Client: My target is the Gag protein from Paramecium: MNIDQGIKQFKGDERQYKTSLLTFDSLTLCPSINNIVEYYQNKDLKSIQLELKQIYQSAQIVNLTAFGTTVSQFIQFFERVNKQEPNYDYQLHNQLRNYFLKVKETRELISQYAGVQLDCTQIDFILQQMLQGQNLNNTVSQPKSFRSNENPTNMQDEKDQYLQAKDNVISQPRKPNEDCCFIS

The starting design is a 70-residue minibinder: SIERIEKKMKKIMKGMSPSQQKFVLAFFKYMVPYRADDDDDDDLSDDEIESLLKKVVDAYKEVEELVDSQ

A model of the two together, with the target as the first chain:
Amino acid sequence: MNIDQGIKQFKGDERQYKTSLLTFDSLTLCPSINNIVEYYQNKDLKSIQLELKQIYQSAQIVNLTAFGTTVSQFIQFFERVNKQEPNYDYQLHNQLRNYFLKVKETRELISQYAGVQLDCTQIDFILQQMLQGQNLNNTVSQPKSFRSNENPTNMQDEKDQYLQAKDNVISQPRKPNEDCCFIS
Amino acid sequence: SIERIEKKMKKIMKGMSPSQQKFVLAFFKYMVPYRADDDDDDDLSDDEIESLLKKVVDAYKEVEELVDSQ
């Protein structure tokens, strides 16, 4: 992450750049974690590709060029690697792992620069599963809290989900399965 | 109406500086085009456009408070 170049892109306004980076995390970076895991488990590779293209465009807005390079490499994997290759699933798994590693790295850099702690519990769990050779199925089988399948005993969801809820807030800006398009 | 939508969008962003509005519109832009992409059935209504822009503005303002509180 090139902080000085990002500040320059924002005309020296560090307060606005910090705000913009955290907005990117809330609207794009963090929600992509659950979205991409869900698409992967449903074998919806087209939705992964569409999500990555949106993420790439948003990363340019906040001058995250190193992260954008990782996203672009993952997009290129889908364009260059034949789905019929014997090792396709292994290669896709490695691309996902590399993407999530870079997401965590990027979120840590944003947190350090902006001075705001970001909850990495979910990404840490996903990476632990992938690094141990675990199947991502175990990861999505924990989809509790933000589906409001929890119910409600009042959820405490916003609080539990301070920035992590922001991970999920934008998860379905489109017509996801049943999104209500509520946007606060 | 395109003019109606533009007025609603300006109202939602009222009070933001020009540079803040430029940033918010950049995020909003990527949210809209992909909904209307290859599935032509997915035109956004005026209410959906308004809701998406408000989501971006609300997230920006919430984060702004976090930055200001450090």

How does it sit?

Consultant: All structures and binding changes here are computational predictions, not observations. On binder helix 2, Phe23 and Phe27 cover a largely hydrophobic patch around target Ile61 and Val62, and Ser19 hydrogen-bonds to target Gln16. On helix 3, Lys55, Val56 and Ala59 gather around target Leu27, Tyr60 and Val63 meet target Thr19, and Glu64 and Asp68 form salt bridges with target Arg15.

Client: What happens with K55M and Q70E?

Consultant: Predicted affinity decreases. Lys55 rests against target Leu27, whereas methionine only grazes it. Glu70, at the binder's end, gains contact with target Gly115. The loosening at target Leu27 may matter, but either substitution could be responsible.

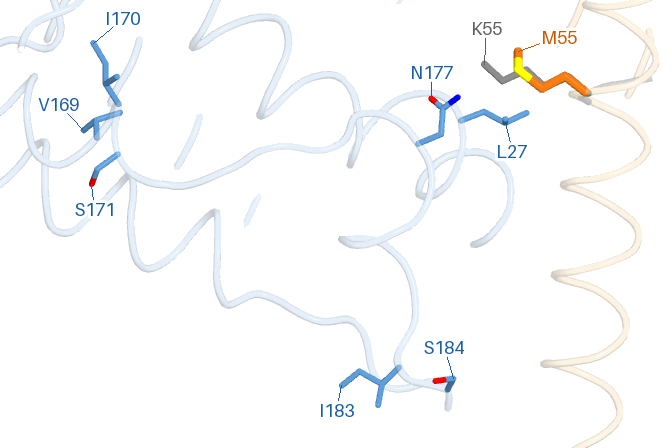
K55M near target Leu27, with the old side chain gray, the new one orange and target residues blue. Only one of the repeated predictions is pictured each time, with dashes for its possible hydrogen bonds; the discussion ignores those that don't recur across predictions.

Client: And Y30V with D37R?

Consultant: The pair is predicted to improve binding and gives the new working design. On helix 2, Val30 settles against target Gln54 and Gln57, which tyrosine only brushes. In the loop, Arg37 reaches target Leu50 and forms a salt bridge with target Glu51. Better fit and complementary charge may both contribute.

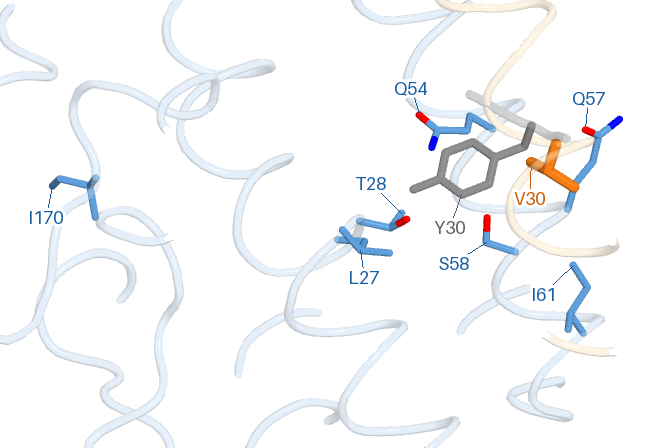
Y30V beside target Gln54, Gln57 and Ser58.

Client: What about S19Q, Y60N and V67W?

Consultant: This step is a predicted loss. Val67 meets target Lys18, and tryptophan adds target Arg15, Leu22, Ala114 and Val116. However, Gln19 loses the hydrogen bonds to target Gln16, and Asn60 scarcely reaches target Thr19 and Thr23. Those losses may outweigh the broader contact.

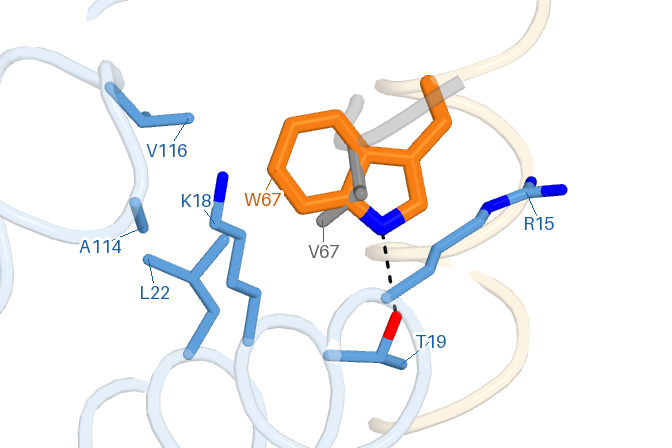
V67W among target Arg15, Lys18, Leu22 and Val116.

Client: How do Y34A, Y60N and L66Y fare?

Consultant: They are predicted to impair binding. Ala34 lets go of target Gln54, Asn60 trades ring packing for a hydrogen bond to target Thr23, and Tyr66 keeps target Val116 but loses target Phe182. Reduced packing is a plausible cause.

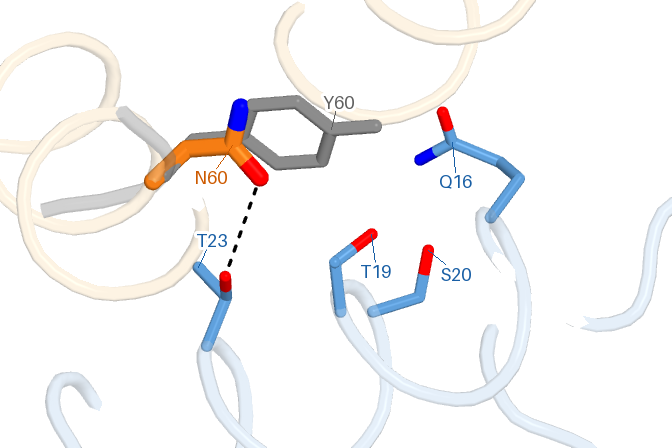
Y60N near target Thr19 and Thr23.

Client: And S19Q with V30Y?

Consultant: Predicted affinity falls. Gln19 still hydrogen-bonds to target Gln16, but the backbone hydrogen bond disappears. Tyr30 lies against target Gln57 and Ile61, giving up valine's contact with target Gln54. Either site may prefer the smaller residue.

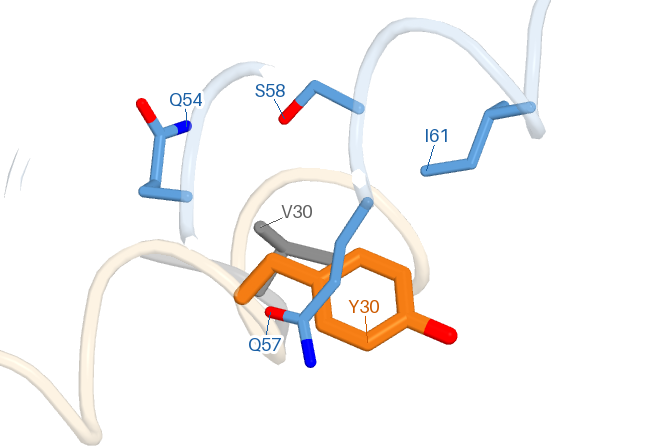
V30Y beside target Gln54, Gln57 and Ile61.

Client: What do Y34K and E62D do?

Consultant: They are predicted to be tolerated, though the working design stays as it is. Lys34 loses tyrosine's contact with target Gln54, which therefore seems dispensable. Neither acid at binder position 62 steadily touches the target.

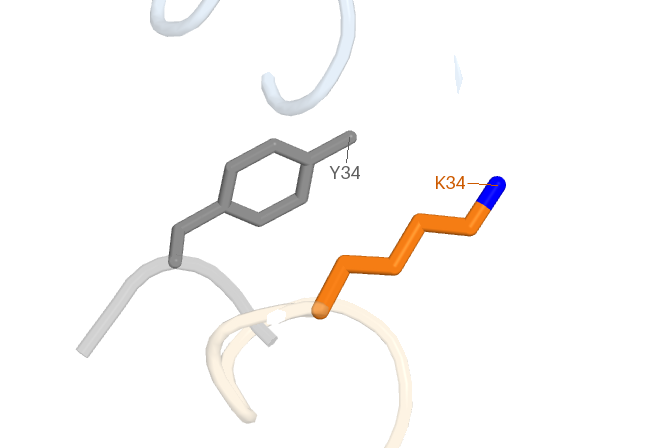
Y34K, with the old binder laid onto the new pose.

Client: What about E62L and E64P?

Consultant: The predicted loss is large. The variant cannot be placed reliably, so its contacts are unknown. Proline removes the charge that pairs Glu64 with target Arg15 and, lacking a backbone amide hydrogen, probably disrupts helix 3. A contribution from Leu62 cannot be excluded.

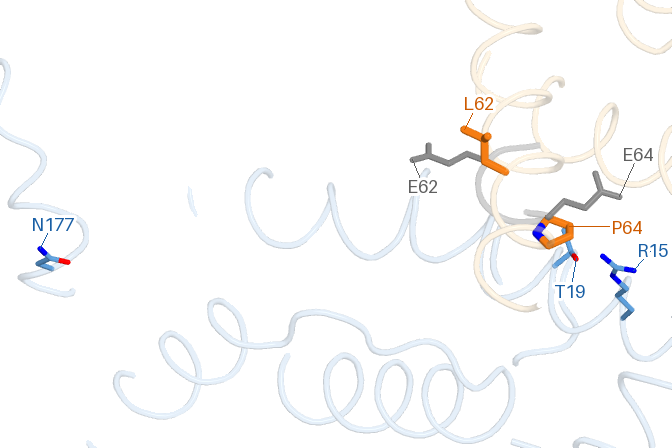
E64P and E62L with target Arg15, Thr19 and Asn177.

Client: And F23L, D38K and A59V?

Consultant: Predicted affinity increases, and all three enter the working design. Leu23 sits against target Phe10 and Ser20, giving up target Thr23, Ile61 and Val62, while binder Phe27 gains target Thr23 and Val62. The smaller leucine may let that ring settle in. Val59 keeps alanine's contact with target Leu27, and loop position 38 has no steady contact before or after. No substitution can be credited alone.

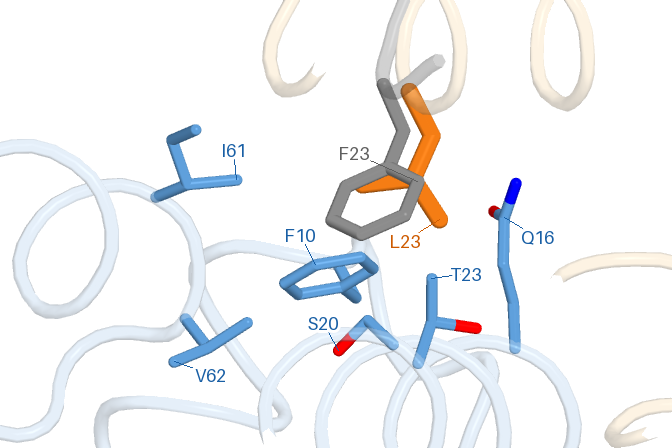
F23L among target Phe10, Ser20, Thr23 and Ile61.

Client: How does V30Y with E64S compare?

Consultant: It is inferior by the score. Tyr30 again exchanges target Gln54 for target Ile61, and Ser64 offers target Arg15 a hydrogen bond in place of packing and a salt bridge. Either change could be costly.

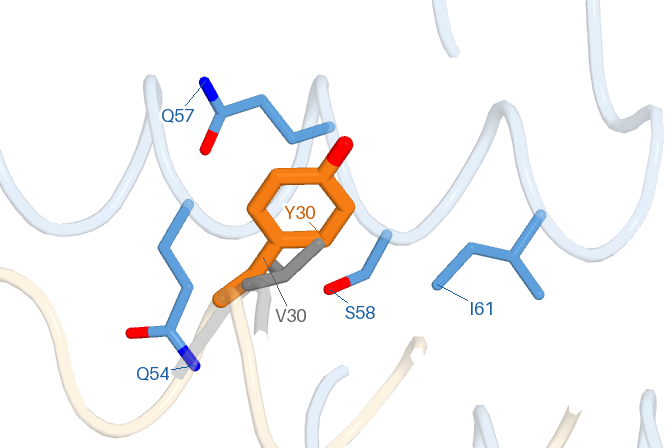
V30Y near target Gln54, Gln57 and Ile61.

Client: And S19Q, V30Y and E64S together?

Consultant: That step is also predicted to be damaging. Tyr30 and Ser64 behave as before, while Gln19 loses the backbone hydrogen bond and only skims target Gln16.

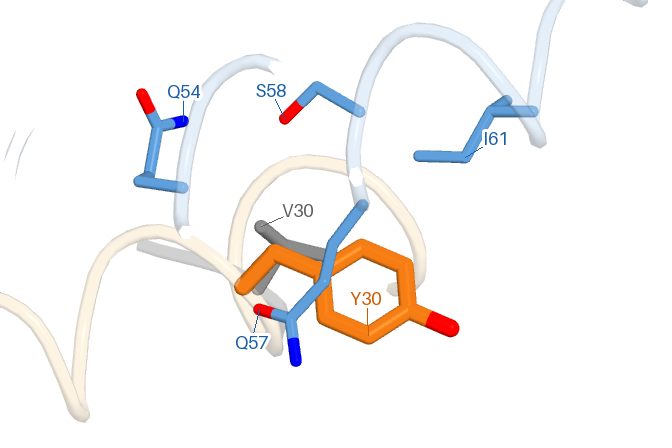
V30Y with target Gln54, Gln57, Ser58 and Ile61.

Client: What about F27M, E64Y and V67S?

Consultant: Predicted affinity decreases sharply, and no dependable arrangement emerges. The binder gives up the ring lying across target Phe24, Leu27, Ile61 and Val62, an acid facing target Arg15, and the valine against target Lys18. Weakening both helices' contacts at once may explain the size of the drop.

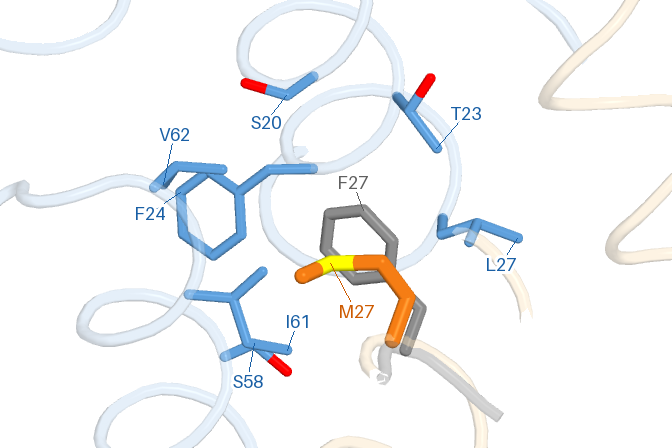
F27M near target Phe24, Ile61 and Val62, with the variant laid onto the earlier design's pose.

Client: And V63A with L66Y?

Consultant: Predicted binding is about unchanged, so neither is kept. Ala63 still meets target Thr19 and Leu22, and Tyr66 keeps target Val116 while adding target Leu22. Both lose target Phe182, suggesting that contact is optional or compensated.

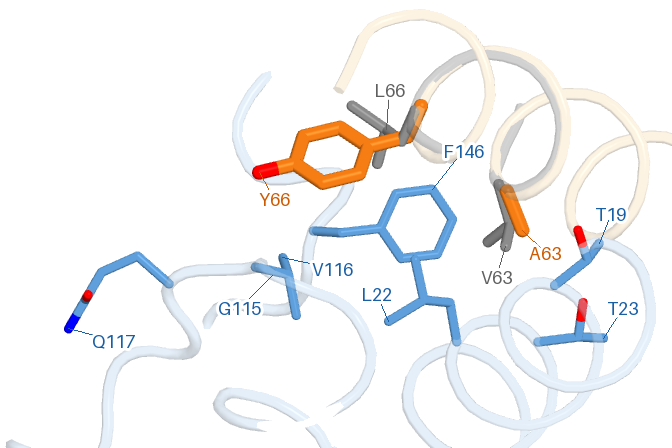
V63A and L66Y near target Leu22 and Val116, with the old binder laid onto the new pose.

Client: What follows from A26F, Y34Q and R37W?

Consultant: A predicted loss. Gln34 abandons tyrosine's contacts along target Leu50, Lys53, Gln54 and Gln57, and Trp37 leaves target Leu50. Phe26 touches target Ile61 just as alanine does, while binder Phe27 loses target Val62. Since Tyr34 appears replaceable, the cause may be bulk at position 26 or releasing positions 34 and 37 together.

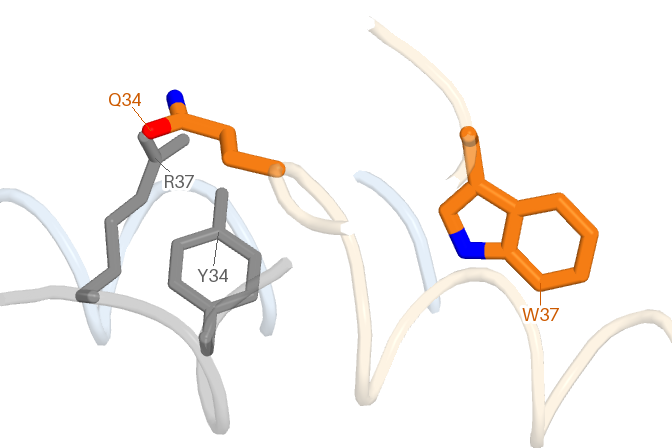
Y34Q and R37W, with the old binder laid onto the new pose.

Client: And Y34V with V63A?

Consultant: These are predicted to be tolerated, without displacing the working design. Val34 retains only target Gln54, and Ala63 keeps target Thr19 and Leu22 but not target Phe182. Smaller side chains apparently suffice at both sites.

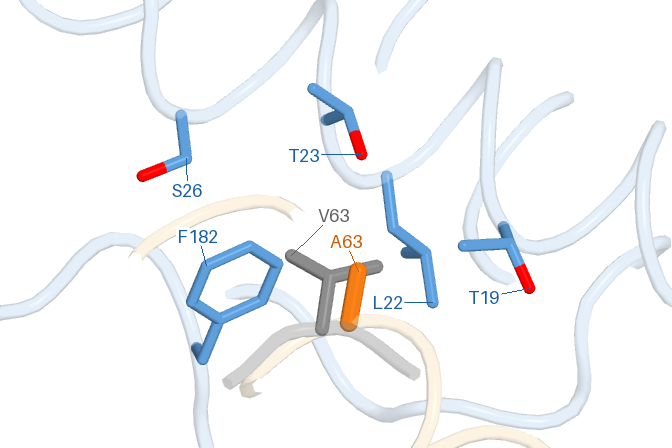
V63A near target Thr19, Leu22 and Phe182.

Client: How about R37I, Y60I and E64Q?

Consultant: Predicted affinity holds roughly level, and none is adopted. Ile37 preserves contact with target Leu50, and Ile60 shifts from target Thr19 to target Thr23. Gln64 loses the salt bridge but stays against target Arg15 and hydrogen-bonds to target Thr19, which may compensate.

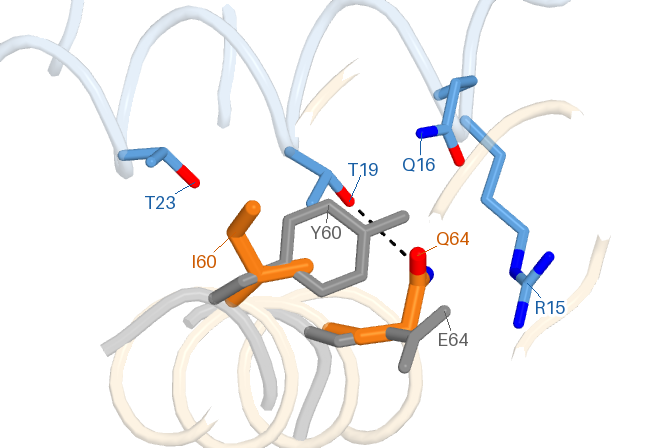
E64Q and Y60I beside target Arg15, Thr19 and Thr23.

Client: And R37Y with V63I?

Consultant: The pair is about equal by the score and is not carried forward. Tyr37 also leans on target Leu50, while Ile63 keeps target Thr19 and Leu22 and swaps target Phe182 for target Thr23. A charge at position 37 seems unnecessary.

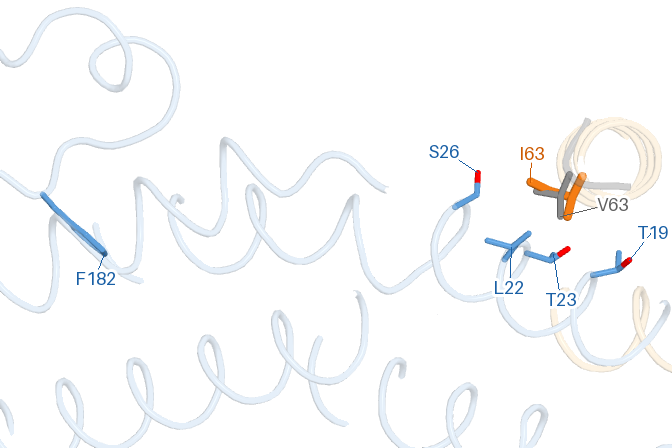
V63I among target Thr19, Leu22, Thr23 and Phe182.

Client: What about R37I, V59A and V67W?

Consultant: There is no clear predicted gain or loss. Ile37 maintains contact with target Leu50, as Ala59 does with target Leu27. Trp67 spreads well beyond target Lys18 and hydrogen-bonds to target Thr19, but binder Glu64 stops packing against target Arg15, and binder Gln70 leaves target Val116. These changes may cancel.

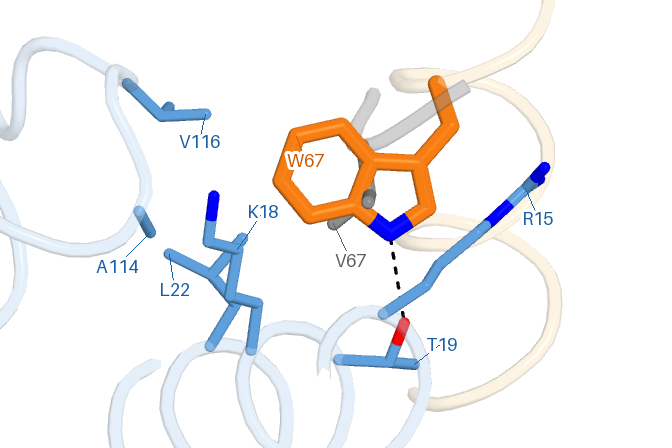
V67W beside target Arg15, Lys18, Thr19 and Val116.

Client: Which design is best overall?

Consultant: The working design carrying F23L, Y30V, D37R, D38K and A59V, which is predicted to bind better than the start and has a confidently modelled interface.

Its sequence is: SIERIEKKMKKIMKGMSPSQQKLVLAFFKVMVPYRARKDDDDDLSDDEIESLLKKVVDVYKEVEELVDSQ

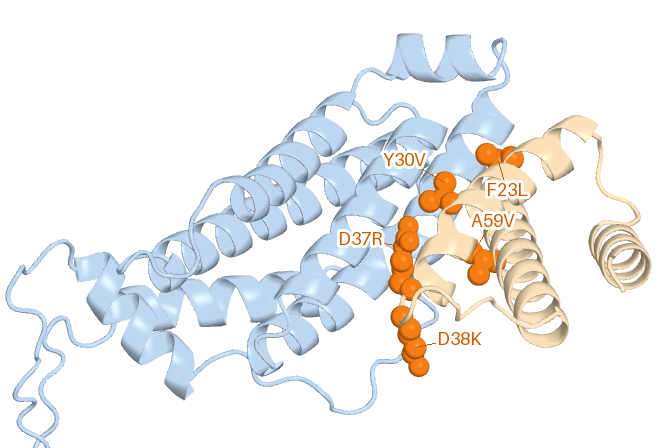
The final complex, with the target pale blue, the binder pale orange and side chains that differ from the start as orange spheres.

Client: What does this target want from a binder?

Consultant: The predictions favor a hydrophobic center, with binder Phe27 on target Phe24, Leu27, Ile61 and Val62, flanked by the more compact Leu23, Ala26 and Val30. They also favor Ser19 hydrogen-bonding to target Gln16.

On helix 3, they favor small nonpolar residues at 56 and 59 against target Leu27, tyrosine or isoleucine at 60, an aliphatic residue at 63, and glutamate or glutamine at 64 beside target Arg15, which binder Asp68 also engages. Positions 34, 66 and 67 look permissive, as does 37 while it reaches target Leu50.

Gln19, Tyr30, Asn60 and Ser64 recur in predicted losses and are best avoided, although each comes with other substitutions. The largest predicted losses come in steps that put proline in helix 3 or replace Phe27, Glu64 and Val67 together.